Side-chain replacements in a nanobody directed at a DUF3343 protein

The target was a DUF3343 domain-containing protein from a Clostridiales bacterium, possibly one domain of it. The site was a largely helical surface with a cluster of glutamates beside a partly nonpolar patch.

Target sequence: MSQVLYTFSSSHTAMEAELLCEEMGHPCRLIPLPSMISAGCGLALLCPAASRGAVAGLLRQHQLETEGLYAGAGKVWEEMRDDLP

Starting nanobody sequence: QVQLQESGGGLVQAGGSLRLSCAASGSTSNIRIMGWYRQAPGKEREFVAGILTSGDANYADSVKGRFTISRDNAKNTVYLQMNSLKPEDTAVYYCAVRLSGSRRGPLKNAGAYDYWGQGTQVTVSS

Predicted starting complex, target first:
Amino acid sequence: MSQVLYTFSSSHTAMEAELLCEEMGHPCRLIPLPSMISAGCGLALLCPAASRGAVAGLLRQHQLETEGLYAGAGKVWEEMRDDLP
Amino acid sequence: QVQLQESGGGLVQAGGSLRLSCAASGSTSNIRIMGWYRQAPGKEREFVAGILTSGDANYADSVKGRFTISRDNAKNTVYLQMNSLKPEDTAVYYCAVRLSGSRRGPLKNAGAYDYWGQGTQVTVSS
């Protein structure tokens, strides 16, 4: 099962996104922002690919703006520009 | 610090409707989640529905399409509209709340709630 990764402008927004997803029953978790995506420190939200539509809708409804969406597993991530809110 | 008062329970014929209410009082400024659970005789307490401050709601599969949860944030009150009632819905219904920052976990986890009401009996006759 593949995964998706949401990135955010701040770690605060990422933490809010994780809390909301957890409350609504989506099995998402924070991970360190992968270095291939950004040289800086930060957090990203890792979600099962199957949850992507529901999570995207939830984040948009709560105005939790994402900066990027990536598909992949483990160390390899590919940007999914068509799915950005 | 939070007191919960349920109302609206009673006896109703199968196919009927009831509307439960639960008002929270006391230290209510940071209520994040309000929810409903129920417990039938000889069974464990089970999740019915939960709702965030934002209005996002989740339901147990057994009640989807028949029950609607709503809340009035200004009154710190949660409602459960129960339609198309079945004898299997007979139970004591409990109101529960989670405060912001107090606990983690999905709406559906009973361990995620800080305060519980005393319950109101709902009896559905065939």

Residues are numbered sequentially along each chain, not by an antibody scheme. All structures and binding effects described here are computational predictions, not measurements. Each mutant was compared with the working design, the best one up to that point. The nanobody's binding loops are called CDR1, CDR2 and CDR3.

The first mutant replaced N with T at position 109, a CDR3 residue with no lasting target contact. The predicted effect was neutral. Threonine made no lasting contact either, and the starting sequence remained the working design.

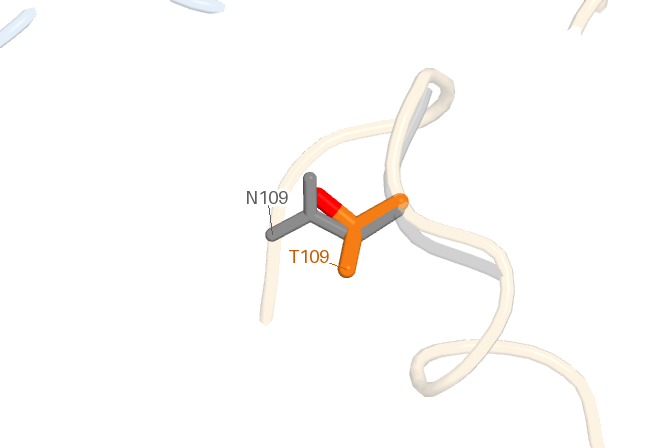
N to T at position 109, with no target residue near enough to draw; close-ups show old side chains in gray, new ones in orange and target residues in blue. Dashes in these pictures mark polar contacts in a single prediction; only those that persist from model to model count as bonds in the text.

Next came G to N at position 105 in CDR3, where the glycine backbone hydrogen-bonded to target E22. The predicted effect was strongly negative, and no reliable binding arrangement emerged. The loop may need glycine's small size or backbone flexibility here.

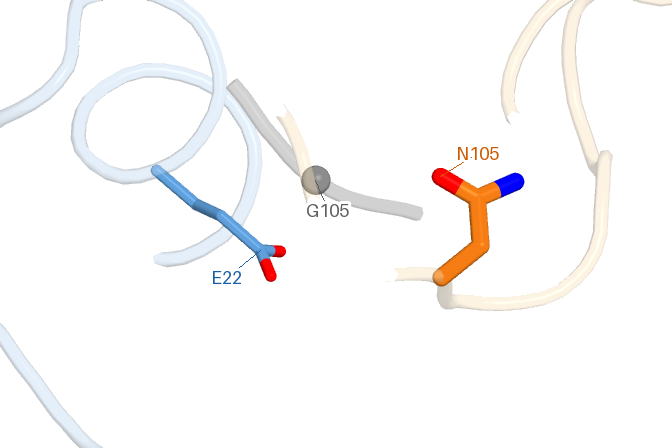
G to N at position 105, with target E22.

G to P at position 105 was then paired with P to L at position 106, whose proline only grazed target E22, E23 and G25. The pair had a large negative predicted effect, leaving the complex uncertain. Proline lacks a backbone NH and restricts the chain, which could explain the loss, although the leucine may have contributed.

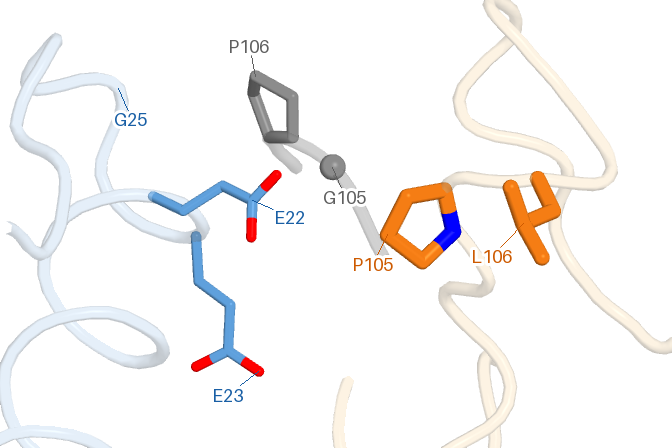
G to P at position 105 and P to L at position 106, with target E22, E23 and G25.

Another mutant combined S to L at position 54 in CDR2, P to Y at position 106 and N to T at position 109. The serine had only brushed target H62, and the proline's contacts were similarly light. The predicted effect was positive, and all three replacements were carried forward. L54 lay against H62 and hydrogen-bonded to target Q61 through its backbone, while Y106 covered target M24 and G25. Nanobody R32 also gained a salt bridge to target E16 and contact with L19. The larger side chains at 54 and 106 plausibly filled unused space, but their shares could not be separated.

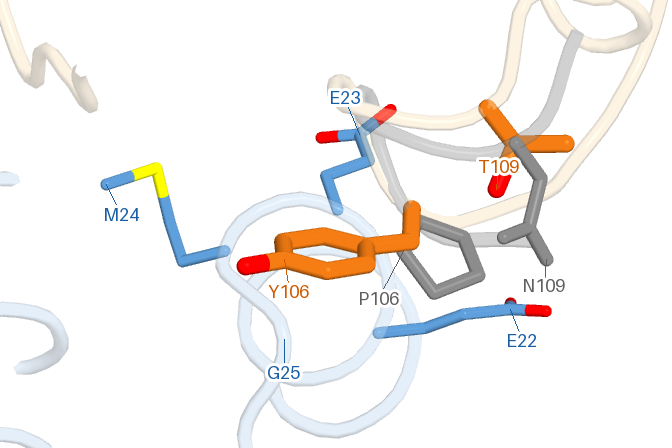
P to Y at position 106 and N to T at position 109, with target E22, E23, M24 and G25.

R to K at position 32 in CDR1 was tested with Y to L at position 106. The arginine had formed salt bridges with target E16 and E23 and rested on L19 and E23; the tyrosine had covered M24 and G25. A strongly negative effect was predicted, with no dependable placement of the nanobody. Lysine keeps the charge but lacks arginine's broad hydrogen-bonding group, and leucine lacks the flat ring, so either could have been responsible.

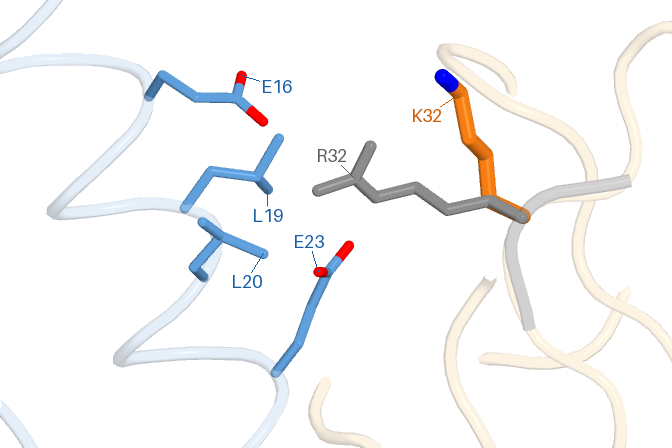
R to K at position 32, with target E16, L19, L20 and E23.

T to R at position 53 altered a CDR2 residue that made no persistent contact. Its predicted effect was positive, and it joined the working design. The arginine made no persistent contact either, although neighboring L54 now leaned on target Q61. A shift in the loop or attraction to the acidic surface is possible, but the contacts did not settle the cause.

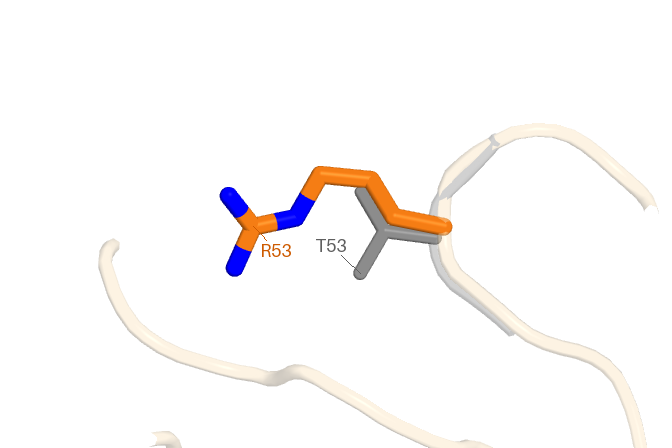
T to R at position 53, with no target residue near enough to draw.

The next mutant carried D to T at position 56, R to G at position 104 and L to R at position 107. In CDR2, D56 had hydrogen-bonded to target H62 and touched M24 and L58. In CDR3, R104 had formed salt bridges with target E18 and E22 and lain on L19, while L107 had touched E23 and shared a backbone hydrogen bond with it. Together they produced a large negative predicted effect. No credible complex was obtained, perhaps because several anchors were disturbed at once.

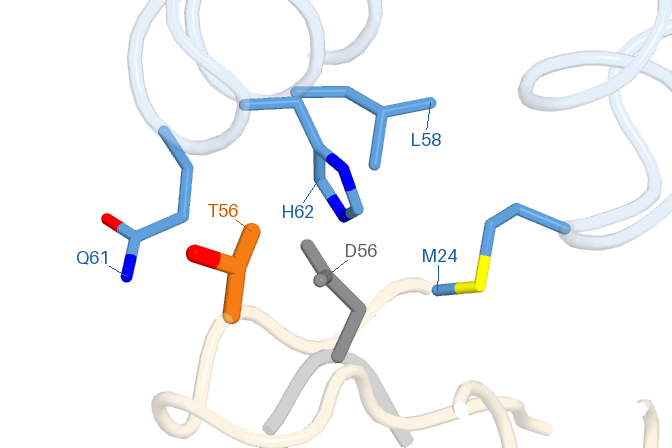
D to T at position 56, with target M24, L58, Q61 and H62.

D to M at position 56 changed only the aspartate that bonded to target H62. The effect was predicted to be strongly negative, with the binding geometry unresolved. Although methionine might seem suited to nearby M24 and L58, the position appeared to need the short carboxylate and its hydrogen bond.

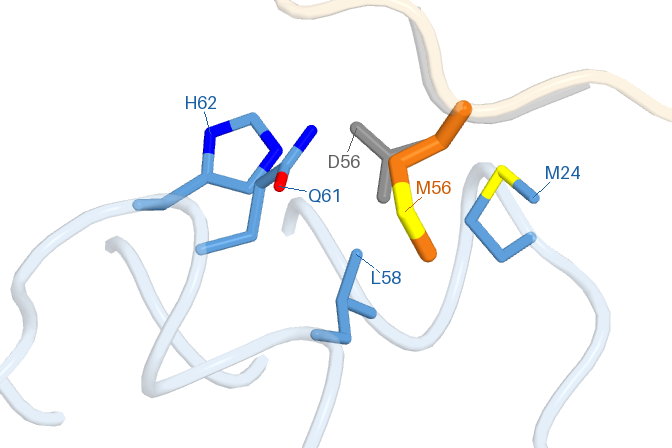
D to M at position 56, with target M24, L58, Q61 and H62.

Also in CDR2, L to Q at position 52 accompanied L to H at position 54. L52 had rested on target E23 and M24, and L54 on Q61 and H62. The prediction was a large negative effect, without a trustworthy interface. A polar amide may fit poorly against M24, but the histidine was not tested separately.

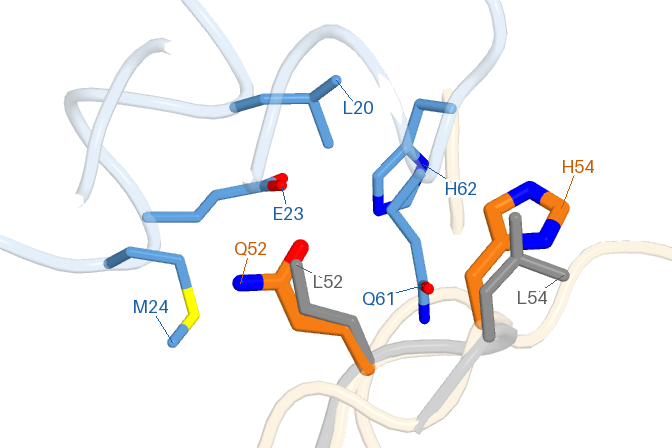
L to Q at position 52 and L to H at position 54, with target L20, E23, M24, Q61 and H62.

R to F at position 104 and L to Y at position 107 put aromatic rings where arginine had paired with target E18 and E22 and leucine had met E23. This mutant's predicted effect was strongly negative, and its position on the target was uncertain. Phenylalanine cannot form salt bridges, and tyrosine may have added crowding.

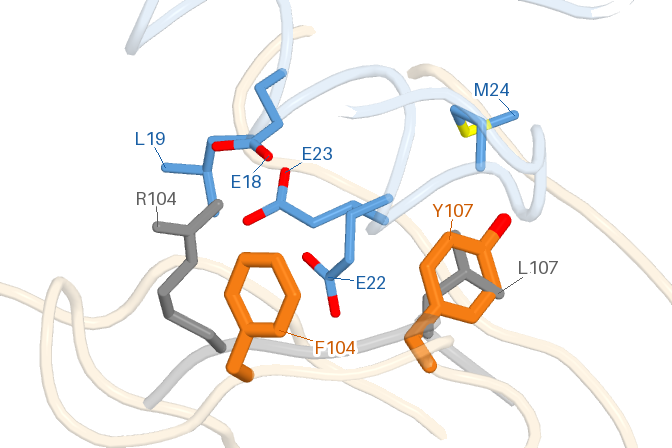
R to F at position 104 and L to Y at position 107, with target E18, L19, E22, E23 and M24.

G to A at position 105 added a methyl group to a residue that by now only skimmed target E22 and E23. The predicted effect was negative. Alanine kept the same faint contacts, so these did not explain the decline. Together with the earlier mutants here, the result suggested a loop shape best served by glycine.

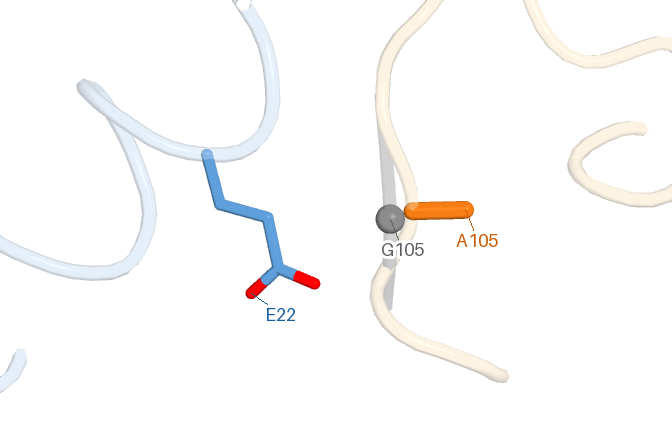
G to A at position 105, with target E22.

Y to I at position 106 exchanged the ring over target M24 and G25 for a branched side chain. A large negative effect was predicted. Isoleucine only grazed E22, E23 and G25, and added contacts from nanobody R98 to E23 and R104 to E22 did not compensate. Tyrosine's reach and flat face probably mattered more than nonpolar character alone.

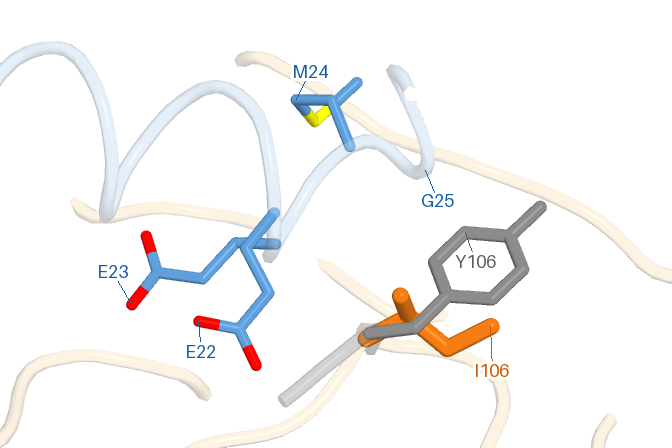
Y to I at position 106, with target E22, E23, M24 and G25.

A CDR2 mutant combined L to E at position 54, D to A at position 56 and N to R at position 58. The old residues had respectively contacted target Q61 and H62, bonded to H62, and bonded to the M24 backbone. The combined predicted effect was strongly negative, and no convincing complex formed. Given the methionine result, losing D56 may have been enough.

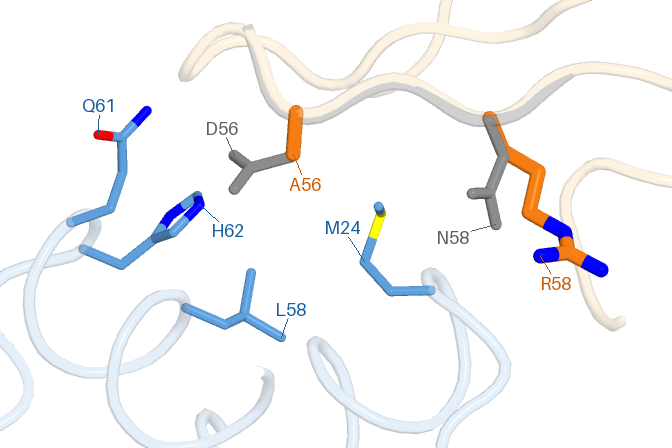
D to A at position 56 and N to R at position 58, with target M24, L58, Q61 and H62.

L to R at position 54, beside target Q61 and H62, was combined with R to N at position 98, a CDR3 residue salt-bridged to target E23. The predicted effect was positive, and both were retained. R54 kept the leucine's contacts and added a hydrogen bond to the Q61 backbone, and nanobody L52 reached H62. N98 hardly contacted E23, nanobody R32 no longer rested against E23, and N58 lost its bond to M24. Arginine's long stem and polar tip may have outweighed these losses, though neither replacement was isolated.

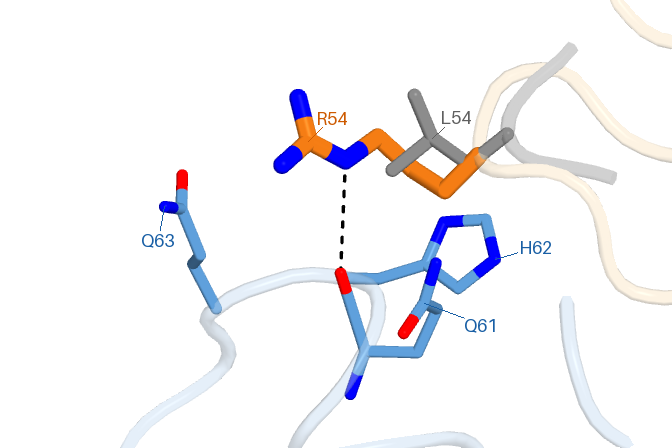
L to R at position 54, with target Q61, H62 and Q63.

L to M at position 107 changed the residue whose backbone bonded to that of target E23. A positive effect was predicted, and this became the working design. The backbone bond persisted, and nanobody N58 regained its bond to the M24 backbone. The flexible, unbranched side chain may have let the loops settle better.

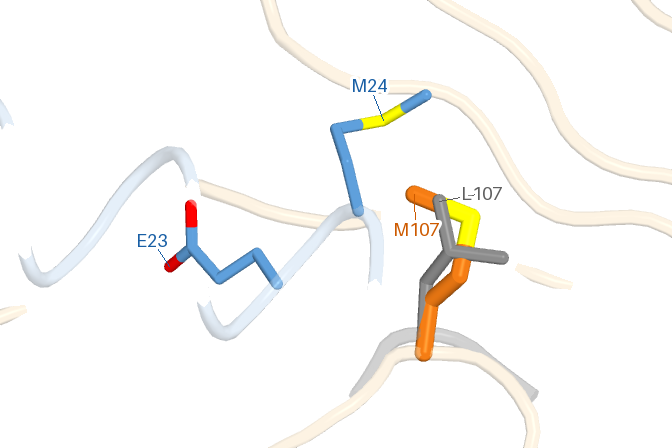
L to M at position 107, with target E23 and M24.

R to I at position 32 replaced the side chain that bridged target E16 and E23 and lay on L19. The predicted effect proved strongly negative, with no well-defined complex. Isoleucine could suit L19 but offers the glutamates no charge, the likely cause.

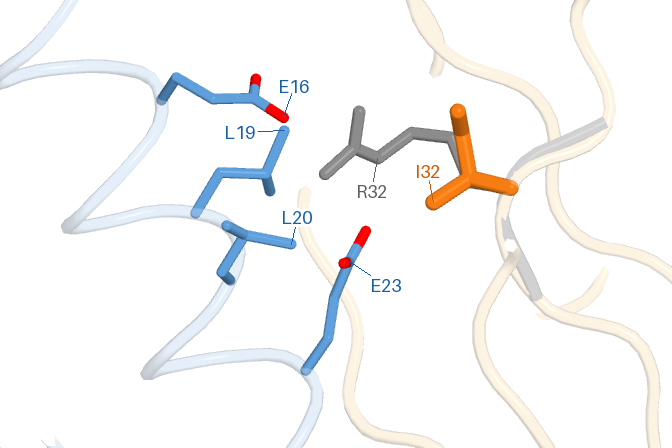
R to I at position 32, with target E16, L19, L20 and E23.

D to L at position 56 and R to I at position 104 put nonpolar residues in place of the partners of target H62 and of E18 and E22. They gave a large negative predicted effect and no reliable placement. Nonpolar contact apparently could not stand in for the polar pairings.

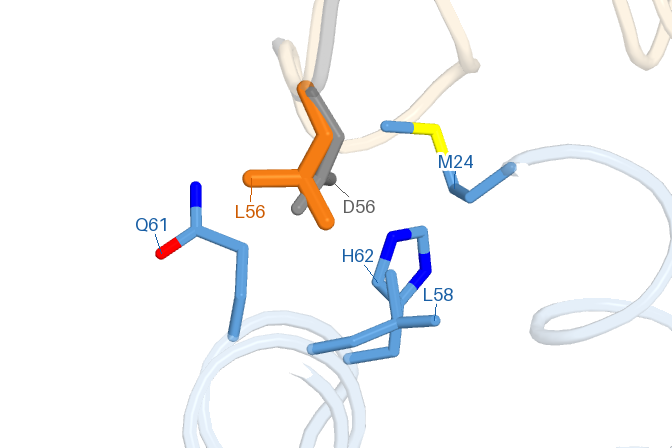
D to L at position 56, with target M24, L58, Q61 and H62.

A to S at position 57, N to K at position 58 and A to P at position 110 were made together. A57 had brushed target M24, N58 had bonded to its backbone, and A110 in CDR3 had no lasting contact. The predicted effect was essentially neutral, and none was kept. K58 lay against M24, perhaps offsetting the lost bond, while contacts at 57 and 110 were unchanged.

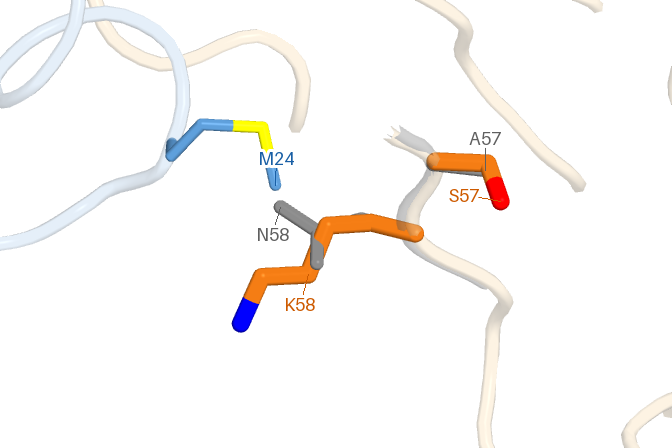
A to S at position 57 and N to K at position 58, with target M24.

R to H at position 104 shortened the side chain that paired with target E18 and E22 and touched L19. The predicted effect was large and negative. Histidine kept only the L19 contact. Nanobody D56 pressed closer to H62, but L52 lost H62 and R54 no longer lay against Q61. Being shorter and mostly uncharged, histidine probably could not serve the glutamates.

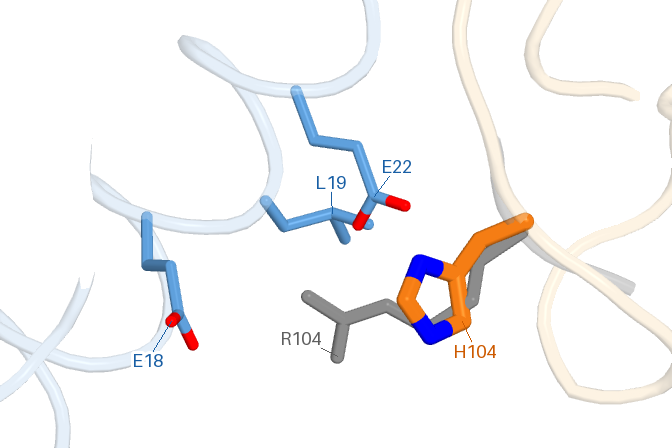
R to H at position 104, with target E18, L19 and E22.

The best design overall was the one obtained with L to M at position 107. It carried R53, R54, N98, Y106, M107 and T109, and its predicted improvement over the start was large. In its confidently modelled interface, R54 also hydrogen-bonded to target Q63.

Final nanobody sequence: QVQLQESGGGLVQAGGSLRLSCAASGSTSNIRIMGWYRQAPGKEREFVAGILRRGDANYADSVKGRFTISRDNAKNTVYLQMNSLKPEDTAVYYCAVNLSGSRRGYMKTAGAYDYWGQGTQVTVSS

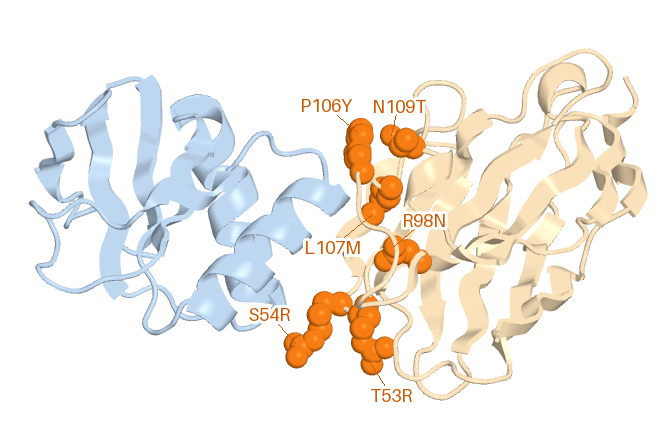
The whole final complex, with the target in pale blue, the nanobody in pale orange and side chains differing from the start as orange spheres.

The predictions favored long, positively charged side chains against the target's glutamates: nanobody R32 for E16 and E23, and R104 for E18 and E22, both also lying on L19. Around target M24 they favored the Y106 ring, nonpolar L52 and a short D56 bonded to H62. Arginine at 54 suited Q61, H62 and Q63, flexible methionine was preferred at 107, and arginine helped at 53 without direct contact. Nanobody I33 touched E23 but was never varied, while positions 57, 58, 109 and 110 tolerated the replacements tried. The predictions argued against uncharged residues at 32 or 104, loss of the aspartate at 56, any side chain at 105, and branched aliphatic residues at 106.